# Design review: a nanobody against bovine DIS3L

The target is DIS3-like exonuclease 1 (DIS3L) from Bos taurus. All structures and binding effects described here come from prediction rather than measurement.

Target sequence: REDLRKTHLVFSIDPSGCEDVDDTLSVRALDNGNLELGVHIADVTHFVAPHSYIDIEARTRATTYYLADRRYDMLPAILSADVCSLLGGVDRYAVSVMWELDKTSYEIKKVWYGRTIIRSAYKLFYEAAQDLLDGNFSVVKDIPEFKDLDEKSRQAKLEELVWAIRKLTDIARHIRAKRDSCGALELEGVEVRIQLDEKKNIHDLIPKQPLEVHETVAECMILANHWVAKKIWESFPHQALLRRHPPPHQEFFSELRECAKAKGFFIDTRSNKALADSLDNANDPNDPIVNKLLRSMATQAMSNALYFSTGSCAEEEFHHYGLALDKYTHFTSPIRRYSDIIVHRLLMAAIS

Starting nanobody: EVQLLESGGGEVQPGGSLRLSCAASGFTFSSYAISWYRQAPGKQREWVSRIHWGGSTYYAESVKGRFTISRDNAKNTLYLQMSSLRAEDTAVYYCAVYFYRYSGDENEYQDVWGQGTLVTVKP

The predicted pose of the binder on its target:
């Protein structure tokens, strides 16, 4: 195991009150001027042997269920909320993916996969991380990791953390822009359609936008899932567990095309890029909500994503339509998804 | 919190009929398109039918004219009426709903699937 505890600022960003922390992040400048981006994931496979009683139970459950008054954990609580969870201030085992990026272009120069030892320095919630990103430092009083520091130490550590969050966000913006150029879709939820259909005042009903730090974290996770997919496929071309999103059946788009035509727009559904470009161009200067409605209808036209073994279909079928990636899997949530445990085992085999 | 529970599977003779149900909870059922899929042993899961929130229905070519999808929004229940059943219809049948979910560990499309109900068409 590589020991990152003394050399890396590792932290998590999750919903407030999260106890099952699957993922943490790091970013640092390297001596050669490049950047290192790190994604550090709970090492569930260290504690859960194949075919053990716990493994068999987790496989049967497939994922963690949340109910209003309790939750049904895929794993026993001591594993999911304690020894596997990447909690702040404690040493934990992780499975890490680390990329060396060019300082200016963010081009990936190298990738490293391995088992690590980390100590997460901050357990942040999304709103706190967003305030730090935005320069709203009143949130510092609500960050427990700063409470016992003198002013000089707190300021130094705050500057270090803010730099990291801003750098991660810059990298995430670049990664997203690159996927957008390949046809990654921007969609809207059903709530937009309901509000418009009820003819209510749009200014009173505009849904809350997600925080930018949600996208920062998501892009890092998507990158890790993509690179792990490539790594396990290269090692196991017929037995890797991947996730694909097939192109939707053309008839699913009928309502979208009809609605768009009624508004004077042509929606080209022949590829994800054609669809993304058509949606980007479907703007009514007299009614800005038309574009949001069309994107909501596109969401309802999507096919379901599927797990598959790479031996079960041809490589051209591996494509993830919505994310515009040629290979994808789930790696970043092994506490709550059994498929991620399988992927971790494949990754460990691939790097041994 | 989103849950789907299929029921109504069983054994049936060729040419027979079955009605599958999918009980839904944890989301606004009436606002979503919902689909039936099926998976025979050793085969990939395949799409069977879909009903959109506005009531439009769609069918795979292999089941057109034999299967009818419907929904009861008051009961949060999806149905599949199957008739003229054939041996190739033997499979585990799943209902599925699709969300665009903004997740803390990833930004991706979210699927929810039921546990499935087995339909066996005996020779």
């Amino acid at each position: 195991r590589e020991d990152l505890r003394k050399t890396h600022l590792v932290f998590s960003i999750d919903p407030s009150g999260c106890e099952d922390v699957d993922d943490t992040l790091s970013v640092r400048a390297l001596d050669n001027g490049n950047l290192e981006l790190g994604v550090h994931i709970a090492d569930v496979t260290h504690f859960v042997a194949p075919h053990s009683y716990i493994d068999i139970e987790a496989r049967t459950r497939a994922t963690t269920y949340y109910l209003a008054d309790r939750r049904y954990d895929m794993l026993p609580a001591i594993l999911s909320a304690d020894v596997c969870s990447l909690l702040g201030g404690v040493d934990r085992y992780a499975v890490s993916v680390m990329w060396e990026l060019d300082k200016t272009s963010y081009e990936i120069k190298k990738v490293w996969y391995g088992r690590t030892i980390i100590r997460s320095a901050y357990k942040l919630f999304y709103e706190a991380a967003q305030d730090l990103l935005d320069g709203n430092f009143s949130v510092v009083k609500d960050i427990p990791e700063f409470k016992d520091l003198d002013e000089k130490s707190r300021q130094a550590k705050l500057e270090e953390l803010v730099w990291a969050i801003r750098k991660l966000t810059d990298i995430a913006r670049h990664i997203r822009a690159k996927r957008d150029s390949c046809g990654a879709l921007e969609l809207e939820g059903v709530e937009v359609r309901i509000q418009l259909d009820e003819k209510k005042n749009i200014h009173d009903l505009i849904p809350k936008q997600p925080l930018e730090v949600h996208e920062t974290v998501a892009e890092c996770m998507i990158l890790a899932n993509h690179w792990v997919a490539k790594k396990i496929w290269e090692s196991f071309p017929h037995q890797a567990l991947l996730r694909r999103h097939p192109p939707p059946h053309q008839e699913f788009f009928s309502e979208l095309r009809e609605c768009a035509k009624a508004k004077g727009f042509f929606i080209d559904t022949r590829s994800n890029k054609a669809l993304a470009d058509s949606l980007d161009n479907a703007n009514d200067p007299n009614d800005p909500i038309v574009n949001k409605l069309l994107r909501s209808m596109a969401t309802q036209a999507m096919s379901n994503a599927l797990y598959f073994s790479t031996g079960s279909c041809a490589e051209e079928e591996f494509h993830h339509y919505g994310l515009a990636l040629d290979k994808y899997t789930h790696f970043t949530s092994p506490i709550r998804r059994y498929s991620d445990i399988i992927v971790h085992r494949l990754l460990m085999a691939a790097i041994s | 919190e989103v849950q789907l529970l299929e029921s109504g599977g069983g054994e049936v003779q060729p040419g027979g009929s079955l009605r599958l149900s999918c009980a839904a909870s944890g989301f606004t059922f009436s606002s979503y398109a919902i689909s039936w899929y099926r998976q025979a042993p050793g085969k990939q899961r395949e799409w069977v039918s879909r009903i959109h929130w506005g009531g439009s229905t769609y069918y795979a070519e292999s089941v057109k004219g034999r299967f009818t999808i419907s929904r009861d929004n008051a009961k949060n229940t999806l149905y599949l009426q199957m008739s003229s059943l054939r041996a190739e219809d033997t499979a585990v049948y799943y209902c599925a709903v699709y969300f665009y979910r903004y997740s803390g560990d990833e930004n991706e499309y979210q699927d929810v699937w039921g546990q499935g109900t087995l339909v066996t068409v005996k020779p």

Numbering runs sequentially along each chain, without an antibody scheme.

The nanobody sits with CDR1 against target Val190, Arg193 and Ile194, and CDR2 against target Phe252, Glu255 and Gln300. Its framework residues Tyr37 and Trp113 meet target Asn304. CDR3 brings Asp105, Glu106, Glu108 and Asp111 to a basic region formed by target Arg243, Arg336 and Arg337.

## CDR3 beside the target's Glu215 helix

Step 1 makes p.Tyr102Ser, removing a binder ring that rests on target Pro210 and Glu215. The variant ranks about level with the start, which remains the working design. Ser102 finds no lasting partner, so the ring's contacts appear to add little.

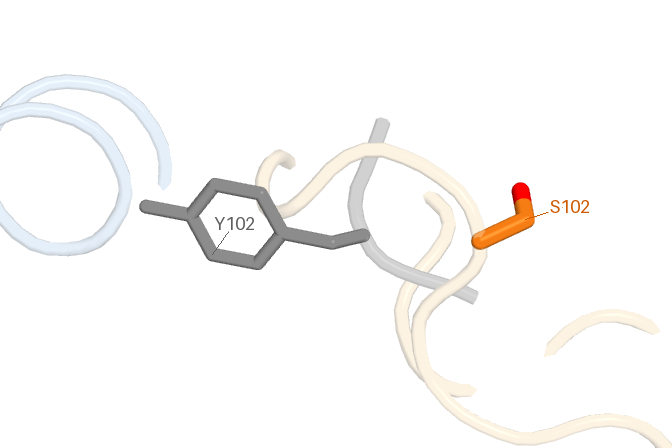
The p.Tyr102Ser site, with the old binder overlaid on the new pose, the old side chain gray and the new orange; target residues, blue elsewhere, are too distant to draw. Each close-up shows one of several predicted models, with close polar atoms joined by dashes; a bond that most other predictions lack is treated as absent in the text.

Step 2, p.Asn107His, replaces a binder side chain lying against target Ala218. The ranking hardly moves, and Asn107 stays. The histidine keeps that contact and hydrogen-bonds to target Glu215, but binder Glu108 loses its links to target Arg243 and His330, which may cancel the gain.

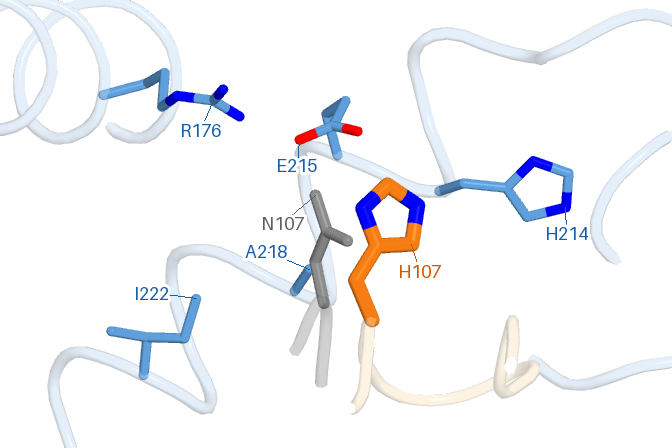
Binder p.Asn107His with target Arg176, His214, Glu215, Ala218 and Ile222.

Step 3 tries p.Asn107Tyr at the same position beside target Ala218. It ranks better and becomes the working design. Tyr107 only grazes target Pro210 and Glu215, while binder His52 and Trp53 gain contacts with target Gln300, and binder Tyr102 hydrogen-bonds to target Tyr126. Other polar contacts lapse, so the benefit may come from small adjustments across the interface.

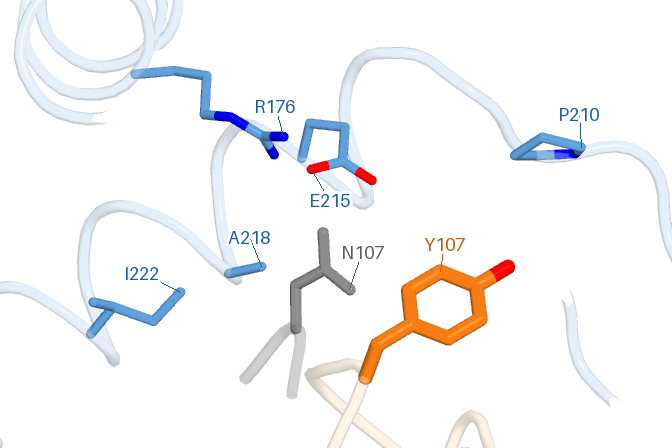
Binder p.Asn107Tyr with target Arg176, Pro210, Glu215, Ala218 and Ile222.

## The CDR3 stem

In step 4, p.Phe99Ser replaces a binder ring that has no consistent target contact. The variant ranks lower and is dropped. Serine has no partner either, yet the nanobody moves, and its Ser31 and Trp53 lose their packing against target Ile194 and Arg193. Position 99 may influence the shape of the loop.

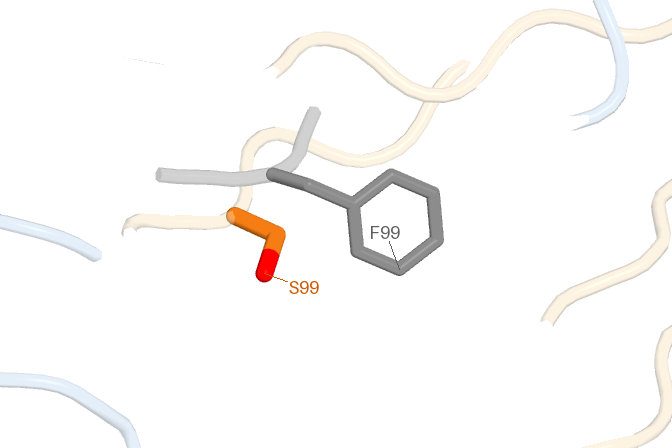
Binder p.Phe99Ser, with no target residue near enough to draw.

Step 5 exchanges the same unengaged ring for a branched hydrophobic group, p.Phe99Val. This ranks worse, leaving Phe99 in place. Valine stays clear of the target, the nanobody again moves, and hydrogen bonds from binder Tyr37 to target Asn304 and binder His52 to target Glu255 disappear. Hydrophobicity alone seems insufficient here.

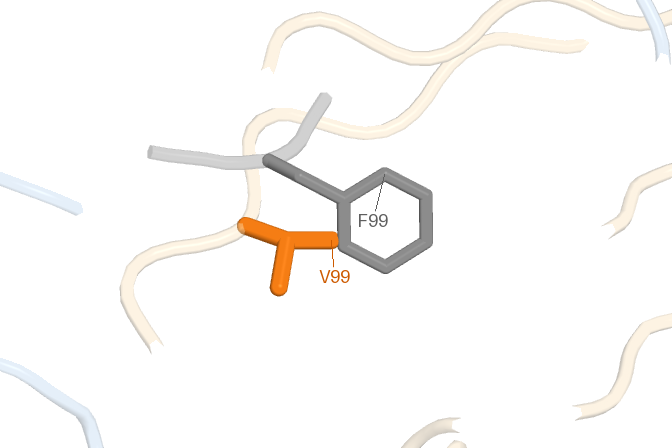
Binder p.Phe99Val, with no target residue within drawing range.

## CDR2 at target Glu255

Step 6, p.Gly54Arg, adds a long cationic side chain where the binder only brushes target Glu255 and Gln300. It ranks much the same and is not kept. Arg54 forms a salt bridge with target Glu255 as binder His52 loses its hydrogen bond to that residue, suggesting that one interaction replaces another.

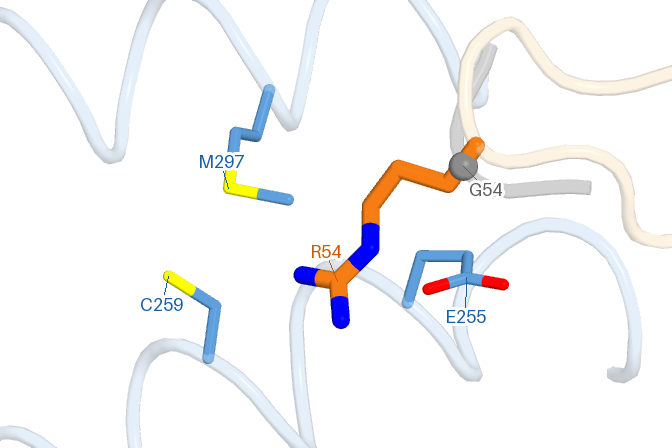
Binder p.Gly54Arg with target Glu255, Cys259 and Met297.

## CDR3 at the basic region

Step 7 applies p.Glu108Asp, shortening a binder side chain that now forms salt bridges with target Arg336 and Arg337. The variant ranks far lower and is set aside. The nanobody cannot be placed reliably, so there are no new contacts to interpret. With the charge preserved, lost reach or altered loop geometry is a plausible cause.

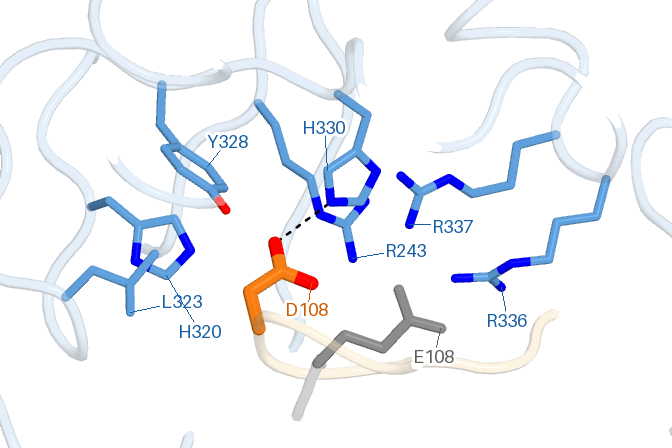
Binder p.Glu108Asp with target residues including Arg243, Leu323, Arg336 and Arg337.

## The CDR3 stem near target Thr299 and Asn304

Step 8 introduces p.Phe99Glu, where the binder's ring still lacks a regular partner. The result ranks higher, and the working design now carries Glu99 with Tyr107. Glu99 merely skims target Thr299. Elsewhere, binder Ala33 and Tyr37 gain hydrogen bonds to target Gln300 and Asn304, and binder Arg45 meets target Leu306. The effect seems indirect, and the residue's own contacts do not explain why glutamate differs from serine and valine.

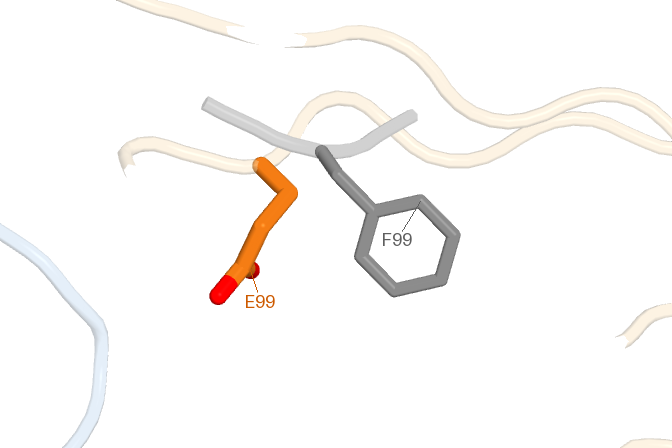
Binder p.Phe99Glu, with no target residue close enough to show.

Step 9 is p.Val97Met, at a binder residue whose backbone hydrogen-bonds to target Asn304. Its rank is essentially unchanged, so Val97 stays. Methionine preserves that bond without adding a contact of its own, which probably accounts for the tie.

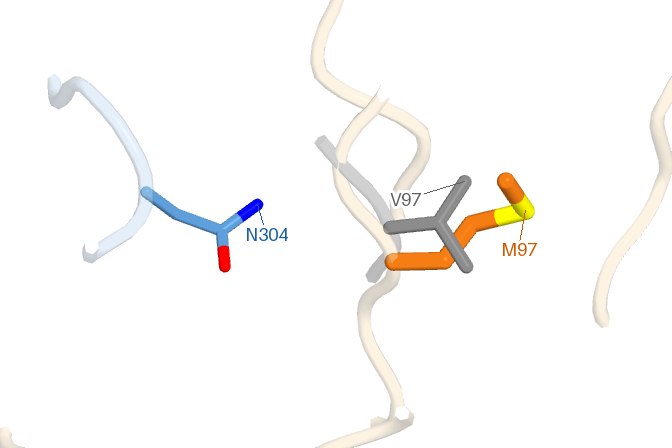
Binder p.Val97Met with target Asn304.

## CDR2 along the target's acidic helix

In step 10, p.Ser56Arg replaces a binder serine hydrogen-bonded to target Glu255. The variant ranks alongside the working design and is not adopted. Arg56 makes salt bridges with target Glu255 and Glu258, but the cost of desolvating and ordering a flexible charged side chain may offset them.

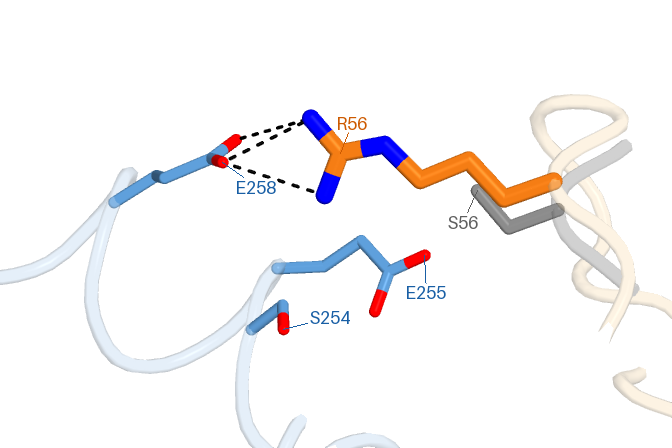
Binder p.Ser56Arg with target Ser254, Glu255 and Glu258.

## CDR3 along the target's Asn304 loop

Step 11, p.Val97Gln, puts an amide side chain where the binder's backbone bonds to target Asn304. It ranks worse and is discarded. Gln97 keeps only a marginal contact with that asparagine, and the nanobody settles differently, losing the bond from its Ala33 to target Gln300. Loss of these backbone bonds may explain the drop.

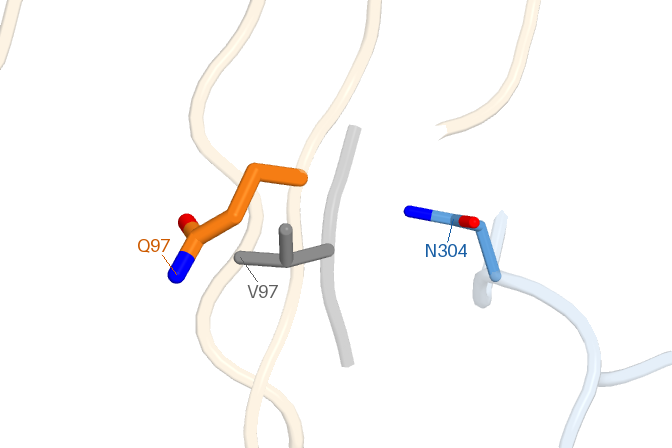
Binder p.Val97Gln with target Asn304.

Step 12 makes p.Val97Arg, again replacing the valine bonded to target Asn304. This variant ranks better, and Arg97 joins Glu99 and Tyr107 in the working design. The backbone bond holds, while binder Ser31, His52 and Trp53 gain packing with target Ile194, Phe252 and Glu255, respectively. Arginine forms no salt bridge with the target, and methionine also keeps the backbone bond, so the advantage may lie in how the loops are seated.

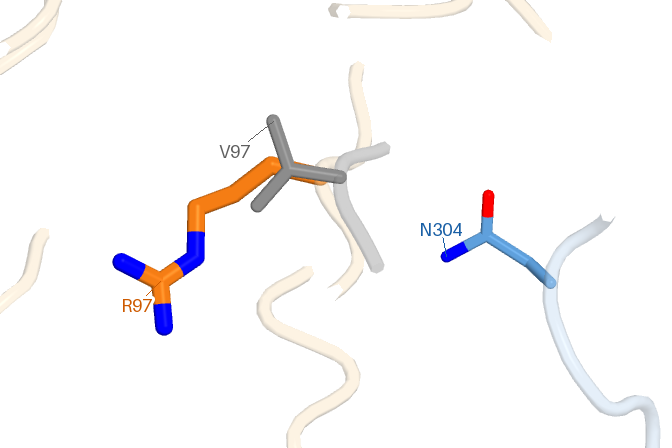
Binder p.Val97Arg with target Asn304.

Step 13, p.Tyr98Leu, changes a binder residue that lies against target Thr299 and Met302 and bonds through its backbone to target Gln300. The mutation ranks lower, and Tyr98 is retained. Leucine touches target Gln300, Met302 and Asn304 but loses the hydrogen bond, and the nanobody is displaced. The broad ring probably helps hold CDR3 in register.

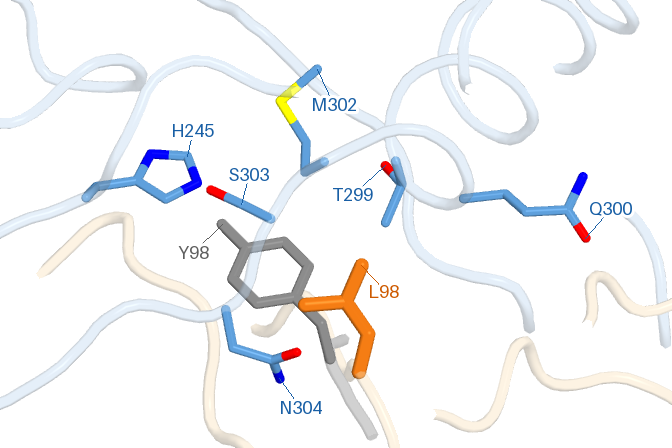
Binder p.Tyr98Leu with target residues including Thr299, Gln300, Met302 and Asn304.

## CDR3 near target Leu323 and Arg336

Step 14 tests p.Glu108Tyr on a binder glutamate that now rests against target Leu323. The variant ranks far worse, so Glu108 stays. Tyr108 hydrogen-bonds to target Arg336, but the nanobody repositions and CDR1 loses contacts with target Ile194 and Gln300. Together with the aspartate result, this suggests that both glutamate's shape and its charge suit this basic region, even without a persistent salt bridge.

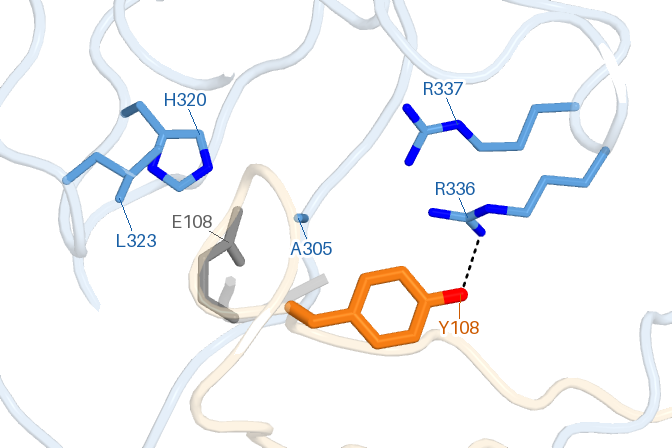
Binder p.Glu108Tyr with target Ala305, His320, Leu323, Arg336 and Arg337.

## The whole interface

The best design overall comes from step 12 and combines p.Val97Arg, p.Phe99Glu and p.Asn107Tyr. It ranks far higher than the start, and its interface is predicted with moderate confidence.

Final nanobody: EVQLLESGGGEVQPGGSLRLSCAASGFTFSSYAISWYRQAPGKQREWVSRIHWGGSTYYAESVKGRFTISRDNAKNTLYLQMSSLRAEDTAVYYCARYEYRYSGDEYEYQDVWGQGTLVTVKP

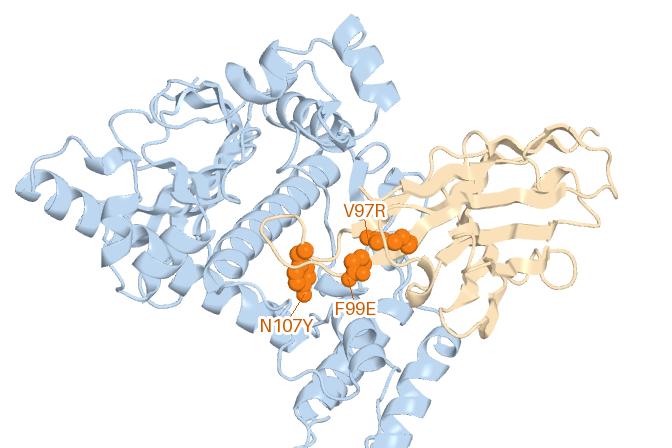
The final complex, with the target pale blue, the binder pale orange and the side chains that differ from the start as orange spheres.

The predictions favor an acidic CDR3 facing the target's arginines. In the final model, binder Asp105 and Glu106 pair with target Arg336, and binder Asp111 with target Arg243. Aromatic residues supply much of the packing, with binder Tyr37 and Trp113 on target Asn304 and Leu306, and binder Trp47, His52 and Tyr58 around target Phe252. None of these positions is tested by mutation.

Among the tested binder positions, the preferred side chains are glutamate at 108, tyrosine at 98, and tyrosine at 107, which ends up against target Ile222. Arginine at 97, with its backbone bond to target Asn304 intact, and glutamate at 99 appear to help predicted binding indirectly. Arginine at binder position 54 or 56 adds salt bridges without improving the rank. The predictions argue against aspartate or tyrosine at 108, leucine at 98, serine or valine at 99, and glutamine at 97, each of which unsettles the modelled placement of the nanobody.